Client: My target is a bacterial plasmid-related protein, with this sequence: MSIITCDTPRCALDESAWRALCETAAAQAMKGCGLSHDYYVERFSSAIDTQLGRLPESQRAQALQIAQKWDYATPAARQEAQDWNAENGYCSHGIELGYCPAGCDSY

The starting binder is a nanobody: QLQLVESGGGLVQAGGSMRLSCAASGTSIIAIMGWHRQAPGKQRELVARILKRVTDDDDSVKGRFTISRDNTKNTVYLQMNSLKVEDTAVYYCAADARPEDHPYGKRLYWGQGTQVTVSS

A model of the two together, with the target as the first chain:
Amino acid sequence: MSIITCDTPRCALDESAWRALCETAAAQAMKGCGLSHDYYVERFSSAIDTQLGRLPESQRAQALQIAQKWDYATPAARQEAQDWNAENGYCSHGIELGYCPAGCDSY
Amino acid sequence: QLQLVESGGGLVQAGGSMRLSCAASGTSIIAIMGWHRQAPGKQRELVARILKRVTDDDDSVKGRFTISRDNTKNTVYLQMNSLKVEDTAVYYCAADARPEDHPYGKRLYWGQGTQVTVSS
């Protein structure tokens, strides 16, 4: 039976490095979001998706769970939220149309 | 619904310190909170914001103001140090929160404001 996690550095996620990467990505995602949580989640999660793809597959589940501490959402979850928002009078930033500071309803 | 109530404002001497509090109550799920201010004749501007363990503050208050959050009480604080006369404004707490009655979609909520006056 193959061990998908092991004690060697090559097999295990470097949690401290991953947390630092998440912190940096979160700080960048906060810039320009105002108070829109949905916009932050989209920017943060998109950056994390790129980084997850660079990890060995055996490390991705743990890396994803750690990223949830910064409100990571999967592409499917973000699409579901966007679809619901569009159907219910919310903009892509998750704020009621007409009230979004970014002016999303102007298009 | 969510209600935000600011407290802690008042008169303070230039160079002094003051701490504002914003207590949130209601059934909405709060995602992000922040402080804005509006001086006479000026537009309301973002001062600082907090999302869980990540904070961000405006350049005009960098190094002087610190935002923090007590997650157990849904309360946000703004510690203001080295206050200047130009910090005089009405300070508003704001939150981006999801009403409990639907799965997505958030609203911006605003408090009533608390006056901060910095005298020279």

Where do they meet?

Consultant: The nanobody covers a target loop containing G34 and L35, flanked by helical residues M30, H37 and D38. Its third binding loop, CDR3, also reaches the target's E80, W84, Y90 and E96. Numbering is sequential along each chain, not an antibody scheme. All structures and outcomes here are computed predictions, not measurements.

Client: The first step changes the binder's H to I at position 102 and G to S at position 105. What happens?

Consultant: H102 rests against target W84 and hydrogen-bonds to Y90, while the backbone of G105 bonds to target N85. The calculation disfavors the pair, so the starting design remains the current lead. Both new residues touch W84, and S105 also meets Y90, but the hydrogen bonds disappear, which may explain the loss.

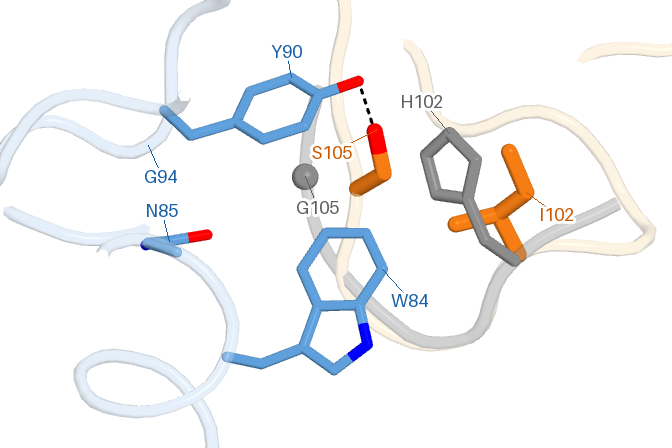
H to I at position 102 and G to S at position 105 near target W84, N85 and Y90, with old side chains gray, new ones orange and target residues blue. In every panel, a dashed line is a polar contact in that particular model; the text follows the consensus of the predictions, so the two can differ.

Client: What about Y to M at position 104?

Consultant: This CDR3 tyrosine lies against target E80, A81 and W84 and hydrogen-bonds to E80. The substitution is strongly disfavored. No reliable bound arrangement emerges, plausibly because methionine has neither the broad ring nor the hydroxyl that suit this helix.

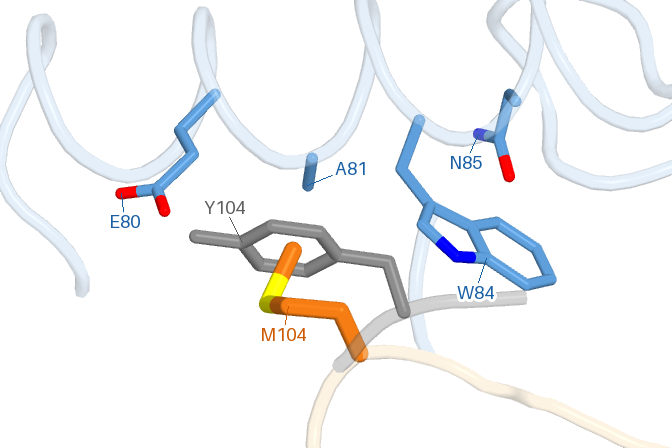
Y to M at position 104, beside target E80, A81 and W84.

Client: Next come V to H at position 54, H to V at position 102 and G to F at position 105.

Consultant: V54, in CDR2, touches target A26, while H102 and G105 engage target W84, Y90 and N85. The calculation strongly disfavors this set. The complex cannot be modelled with confidence. Crowding from the larger residues at 54 and 105 is possible, but no substitution can be singled out.

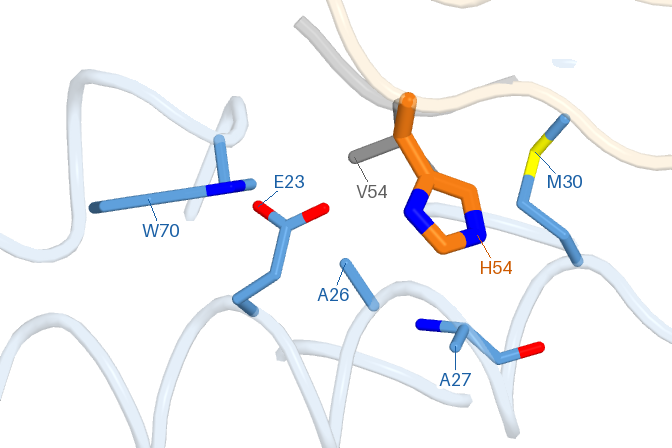
V to H at position 54, near target A26, A27 and M30.

Client: And A to L at position 31 with R to Q at position 49?

Consultant: A31, in CDR1, touches target H37. R49, in CDR2, lies against target M30 and G34 and bonds to their backbones. This pair is favored and becomes the current lead. L31 still meets H37, and Q49 keeps the packing and the G34 bond. Elsewhere, binder D56 gains contact with target M30 and binder W110 with target L35, though some contacts go, including the G105 bond to target N85. A larger hydrophobic residue and a shorter, neutral donor may seat the binder better, but their contributions cannot be separated.

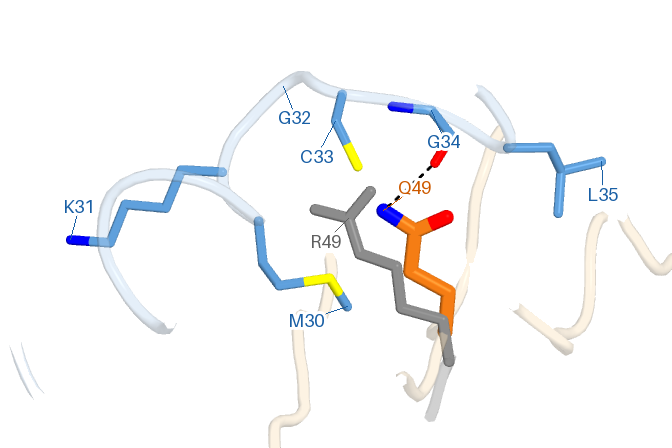
R to Q at position 49, beside target M30 and G34.

Client: How does D to V at position 96 fare?

Consultant: Binder D96, in CDR3, touches target L35 and hydrogen-bonds to the backbone of H37. The calculation is about indifferent, so the current lead stays. Valine keeps the L35 contact but loses the bond. Perhaps removing a charge beside leucine offsets that loss.

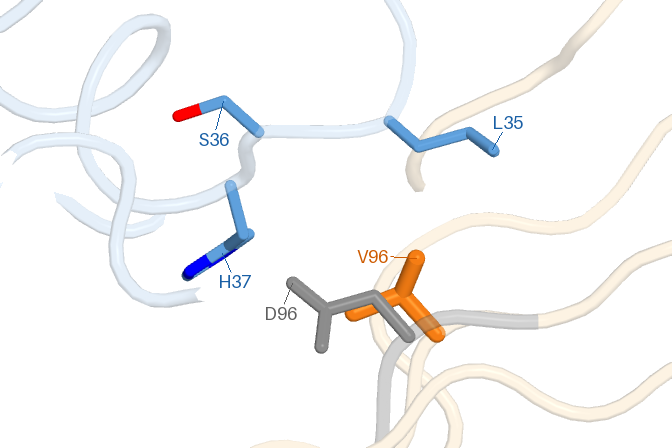
D to V at position 96, near target L35, S36 and H37.

Client: What of L to I at position 31 and I to N at position 32?

Consultant: Both old residues touch target H37, and I32 also meets L35. The pair is heavily disfavored. I31 retains its contact, but N32 only grazes L35. A polar amide probably covers that leucine poorly, although the change at 31 may contribute.

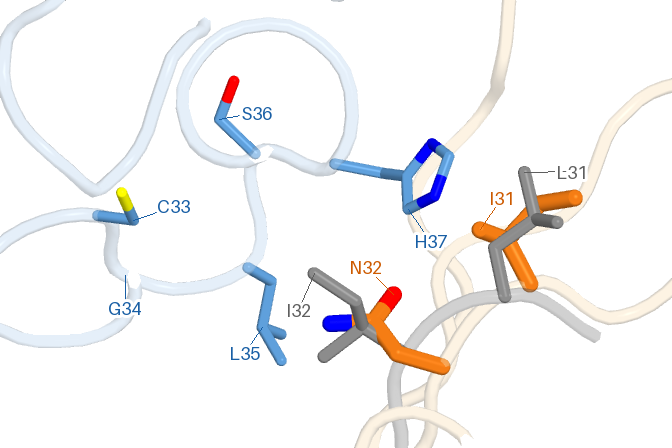
L to I at position 31 and I to N at position 32, by target L35 and H37.

Client: Then I to H at position 32, together with Y to M at position 104?

Consultant: I32 sits against target L35 and H37, and Y104 against target E80, A81 and W84. The calculation strongly disfavors the combination and yields no dependable pose. Methionine at 104 does that by itself, so this says little about histidine at 32.

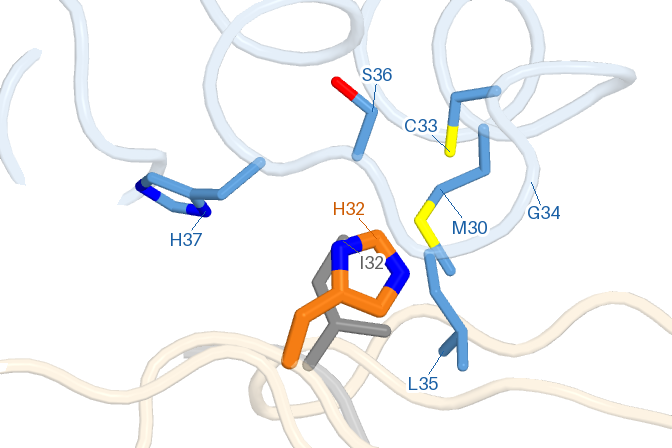
I to H at position 32, near target L35 and H37.

Client: What does R to H at position 107 do?

Consultant: R107, in CDR3, forms a salt bridge with target E96. The result is essentially unchanged, and arginine stays. Histidine hardly reaches E96, suggesting that this bridge adds little, as is common for charge pairs exposed to water.

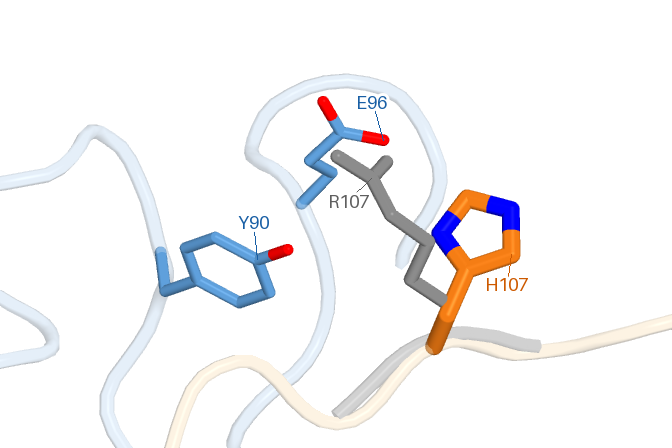
R to H at position 107, near target Y90 and E96.

Client: And D to N at position 96?

Consultant: The aspartate touches target L35 and bonds to the H37 backbone. The calculation favors asparagine, which joins the current lead. N96 preserves both interactions, and binder V54 gains contact with target A27. Taken with the valine result, this suggests a benefit from shedding the charge while keeping a hydrogen-bonding group.

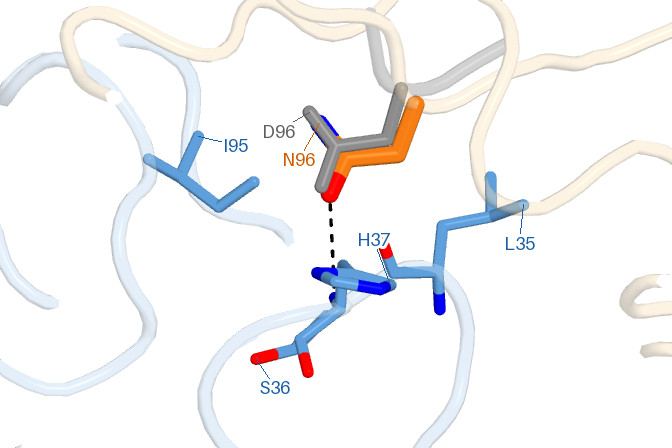
D to N at position 96, beside target L35, S36 and H37.

Client: Next are R to E at position 53 and G to A at position 105.

Consultant: R53, in CDR2, has no lasting target contact, and G105 now only brushes target W84 and Y90. The pair comes out about even and is not kept. E53 stays out of contact and A105 settles against W84, but binder K106 loses a hydrogen bond to target H37, and R107 its bridge to target E96. Gains and losses may cancel.

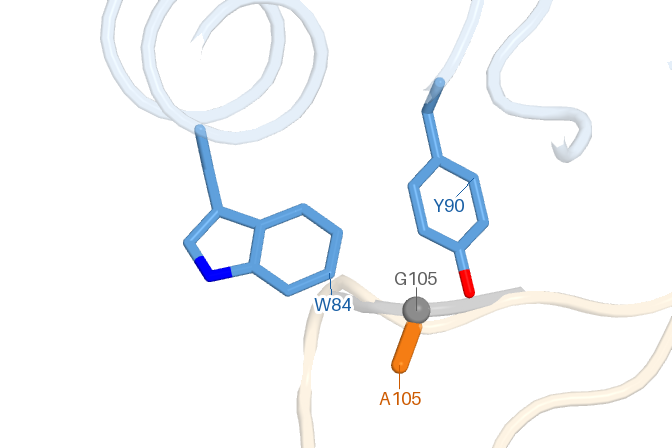
G to A at position 105, near target W84 and Y90.

Client: What about Q to R at position 49, N to D at position 96 and H to N at position 102?

Consultant: Q49 meets target M30 and G34, N96 meets target L35 and H37, and H102 has no steady partner in the current lead. This step is disfavored. R49 regains its M30 backbone bond and N102 skims target W84, but D96 lacks the L35 contact, which binder A94 and W110 also lose. Restoring the charges may disturb the fit around L35, though the change at 102 could matter too.

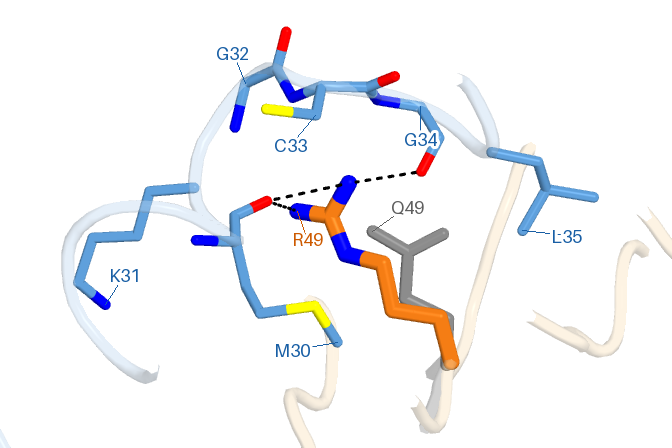
Q to R at position 49, near target M30, G34 and L35.

Client: How about L to I at position 51 with K to R at position 106?

Consultant: L51, in CDR2, leans on target M30 and Y40. K106, in CDR3, touches and hydrogen-bonds to target H37 and forms a salt bridge with D38. The calculation disfavors the pair. I51 keeps its partners and R106 keeps the bridge, but the H37 interactions at 106 vanish, as does the bond from binder N96 to H37. Arginine's broader tip may fit less well here.

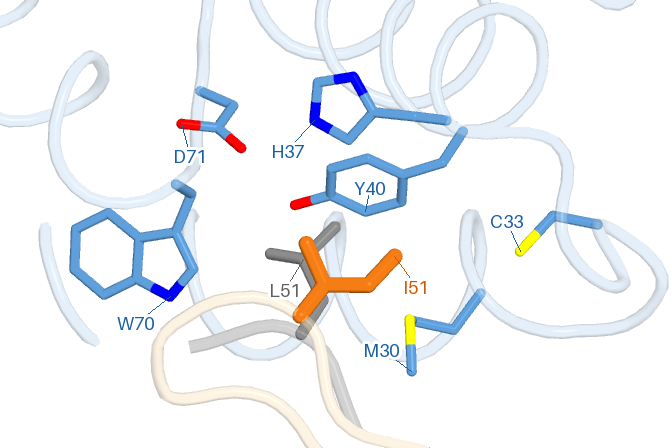
L to I at position 51, beside target M30 and Y40.

Client: And I to M at position 32 with D to I at position 56?

Consultant: I32 touches target L35 and H37, while D56, in CDR2, touches target M30 and K31. The calculation shows no real preference, so the current lead stands. M32 additionally reaches target M30, C33 and S36, and I56 adds target A27. However, binder A94 and N96 lose their packing against L35, so contact may simply be redistributed.

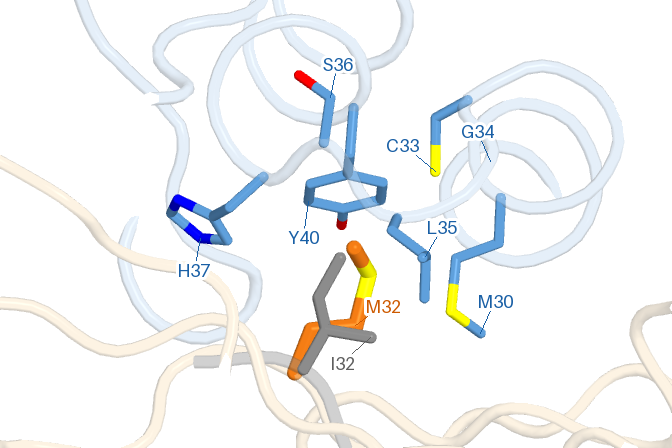
I to M at position 32, among target M30, C33, L35, S36 and H37.

Client: What happens with I to T at position 29, P to R at position 99 and G to A at position 105?

Consultant: Neither I29 in CDR1 nor P99 in CDR3 holds a target contact, and G105 just grazes target W84 and Y90. The set is favored by the calculation and becomes the current lead. T29 remains out of contact, R99 hydrogen-bonds to Y90 and forms a salt bridge with target E96, and A105 rests on W84. Binder H102 gains a bond to W84, K106 trades its bond to target H37 for a backbone bond to Y90, and N96 shifts its bond to the backbone of target L35. R99 is a plausible contributor, since the earlier pair containing A105 is neutral, but no step isolates it.

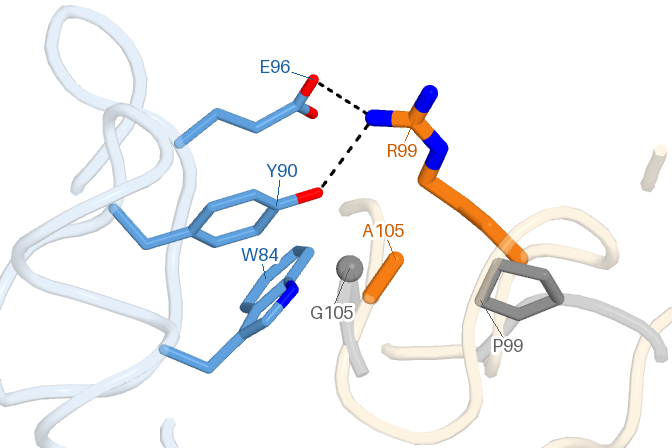
P to R at position 99 and G to A at position 105, near target W84, Y90 and E96.

Client: Then I to L at position 50 and L to Y at position 108?

Consultant: I50, in CDR2, scarcely reaches target M30, while L108, in CDR3, nestles among target L35, I95 and P101. The calculation disfavors this by a wide margin. L50 remains peripheral, and Y108 keeps those partners while adding a bond to the backbone of target G34. Binder Q49 loses G34 and bonds to neighboring backbone instead. Tyrosine may displace it, but the contacts do not fully explain so large a loss.

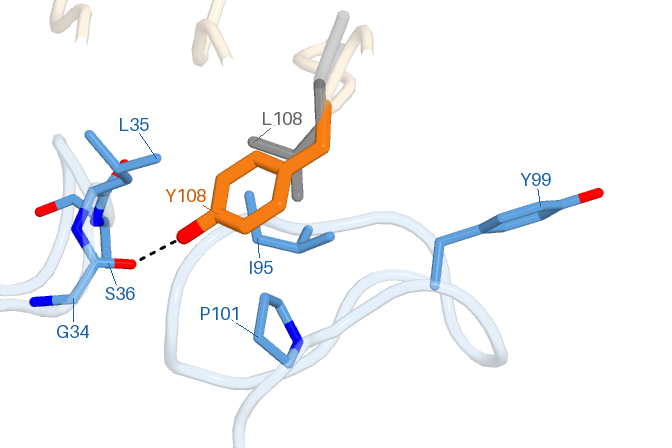
L to Y at position 108, among target G34, L35, I95 and P101.

Client: And I to L at position 32?

Consultant: I32 still touches target L35 and H37. The substitution is neither favored nor disfavored, and isoleucine stays. Leucine keeps L35 but loses H37, suggesting that hydrophobic cover for L35 is what matters most here.

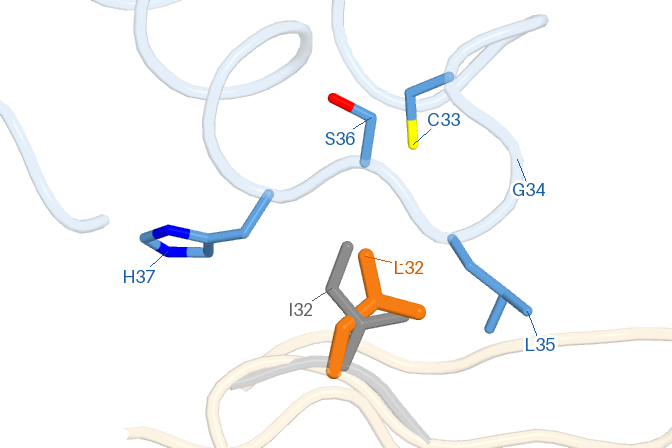
I to L at position 32, beside target L35 and H37.

Client: Which design is best overall?

Consultant: The current lead, which is strongly favored over the start and has a confidently predicted interface: QLQLVESGGGLVQAGGSMRLSCAASGTSTILIMGWHRQAPGKQRELVAQILKRVTDDDDSVKGRFTISRDNTKNTVYLQMNSLKVEDTAVYYCAANARREDHPYAKRLYWGQGTQVTVSS

It carries I to T at position 29, A to L at position 31, R to Q at position 49, D to N at position 96, P to R at position 99 and G to A at position 105.

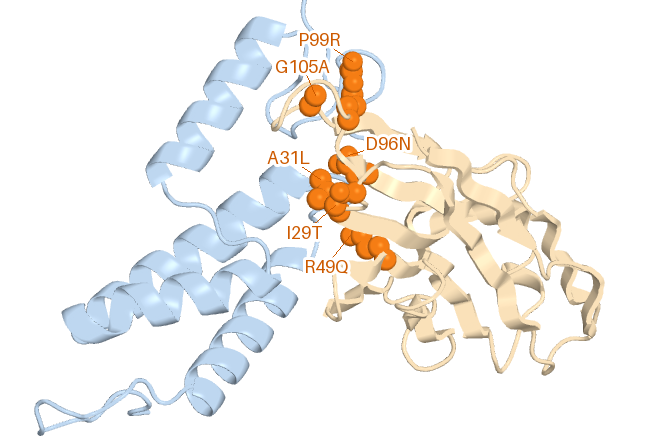
The whole final complex, with the target pale blue, the binder pale orange and side chains that differ from the start as orange spheres.

Client: So what does this target want from a binder?

Consultant: The predictions favor hydrophobic cover around target L35, supplied by binder I32, A94, L108 and W110, with leucine and apparently methionine tolerated at 32. Along the neighboring target backbone, they favor neutral hydrogen-bonding side chains: N96 on its own evidence, and Q49 in company with L31.

Around target W84, they favor keeping binder Y104, whose ring covers the helix while its hydroxyl reaches target E80. The preferred design also has H102 and a small A105 there, with R99 facing target Y90 and E96 and K106 facing target D38, though these rest on combined substitutions. The charge at 107 seems dispensable.

The predictions argue against methionine at 104 and, less directly, against asparagine at 32, phenylalanine at 105, arginine at 106 and tyrosine at 108. Extra contacts bring no predicted gain in the steps where the binder also loses part of its cover over L35 through A94.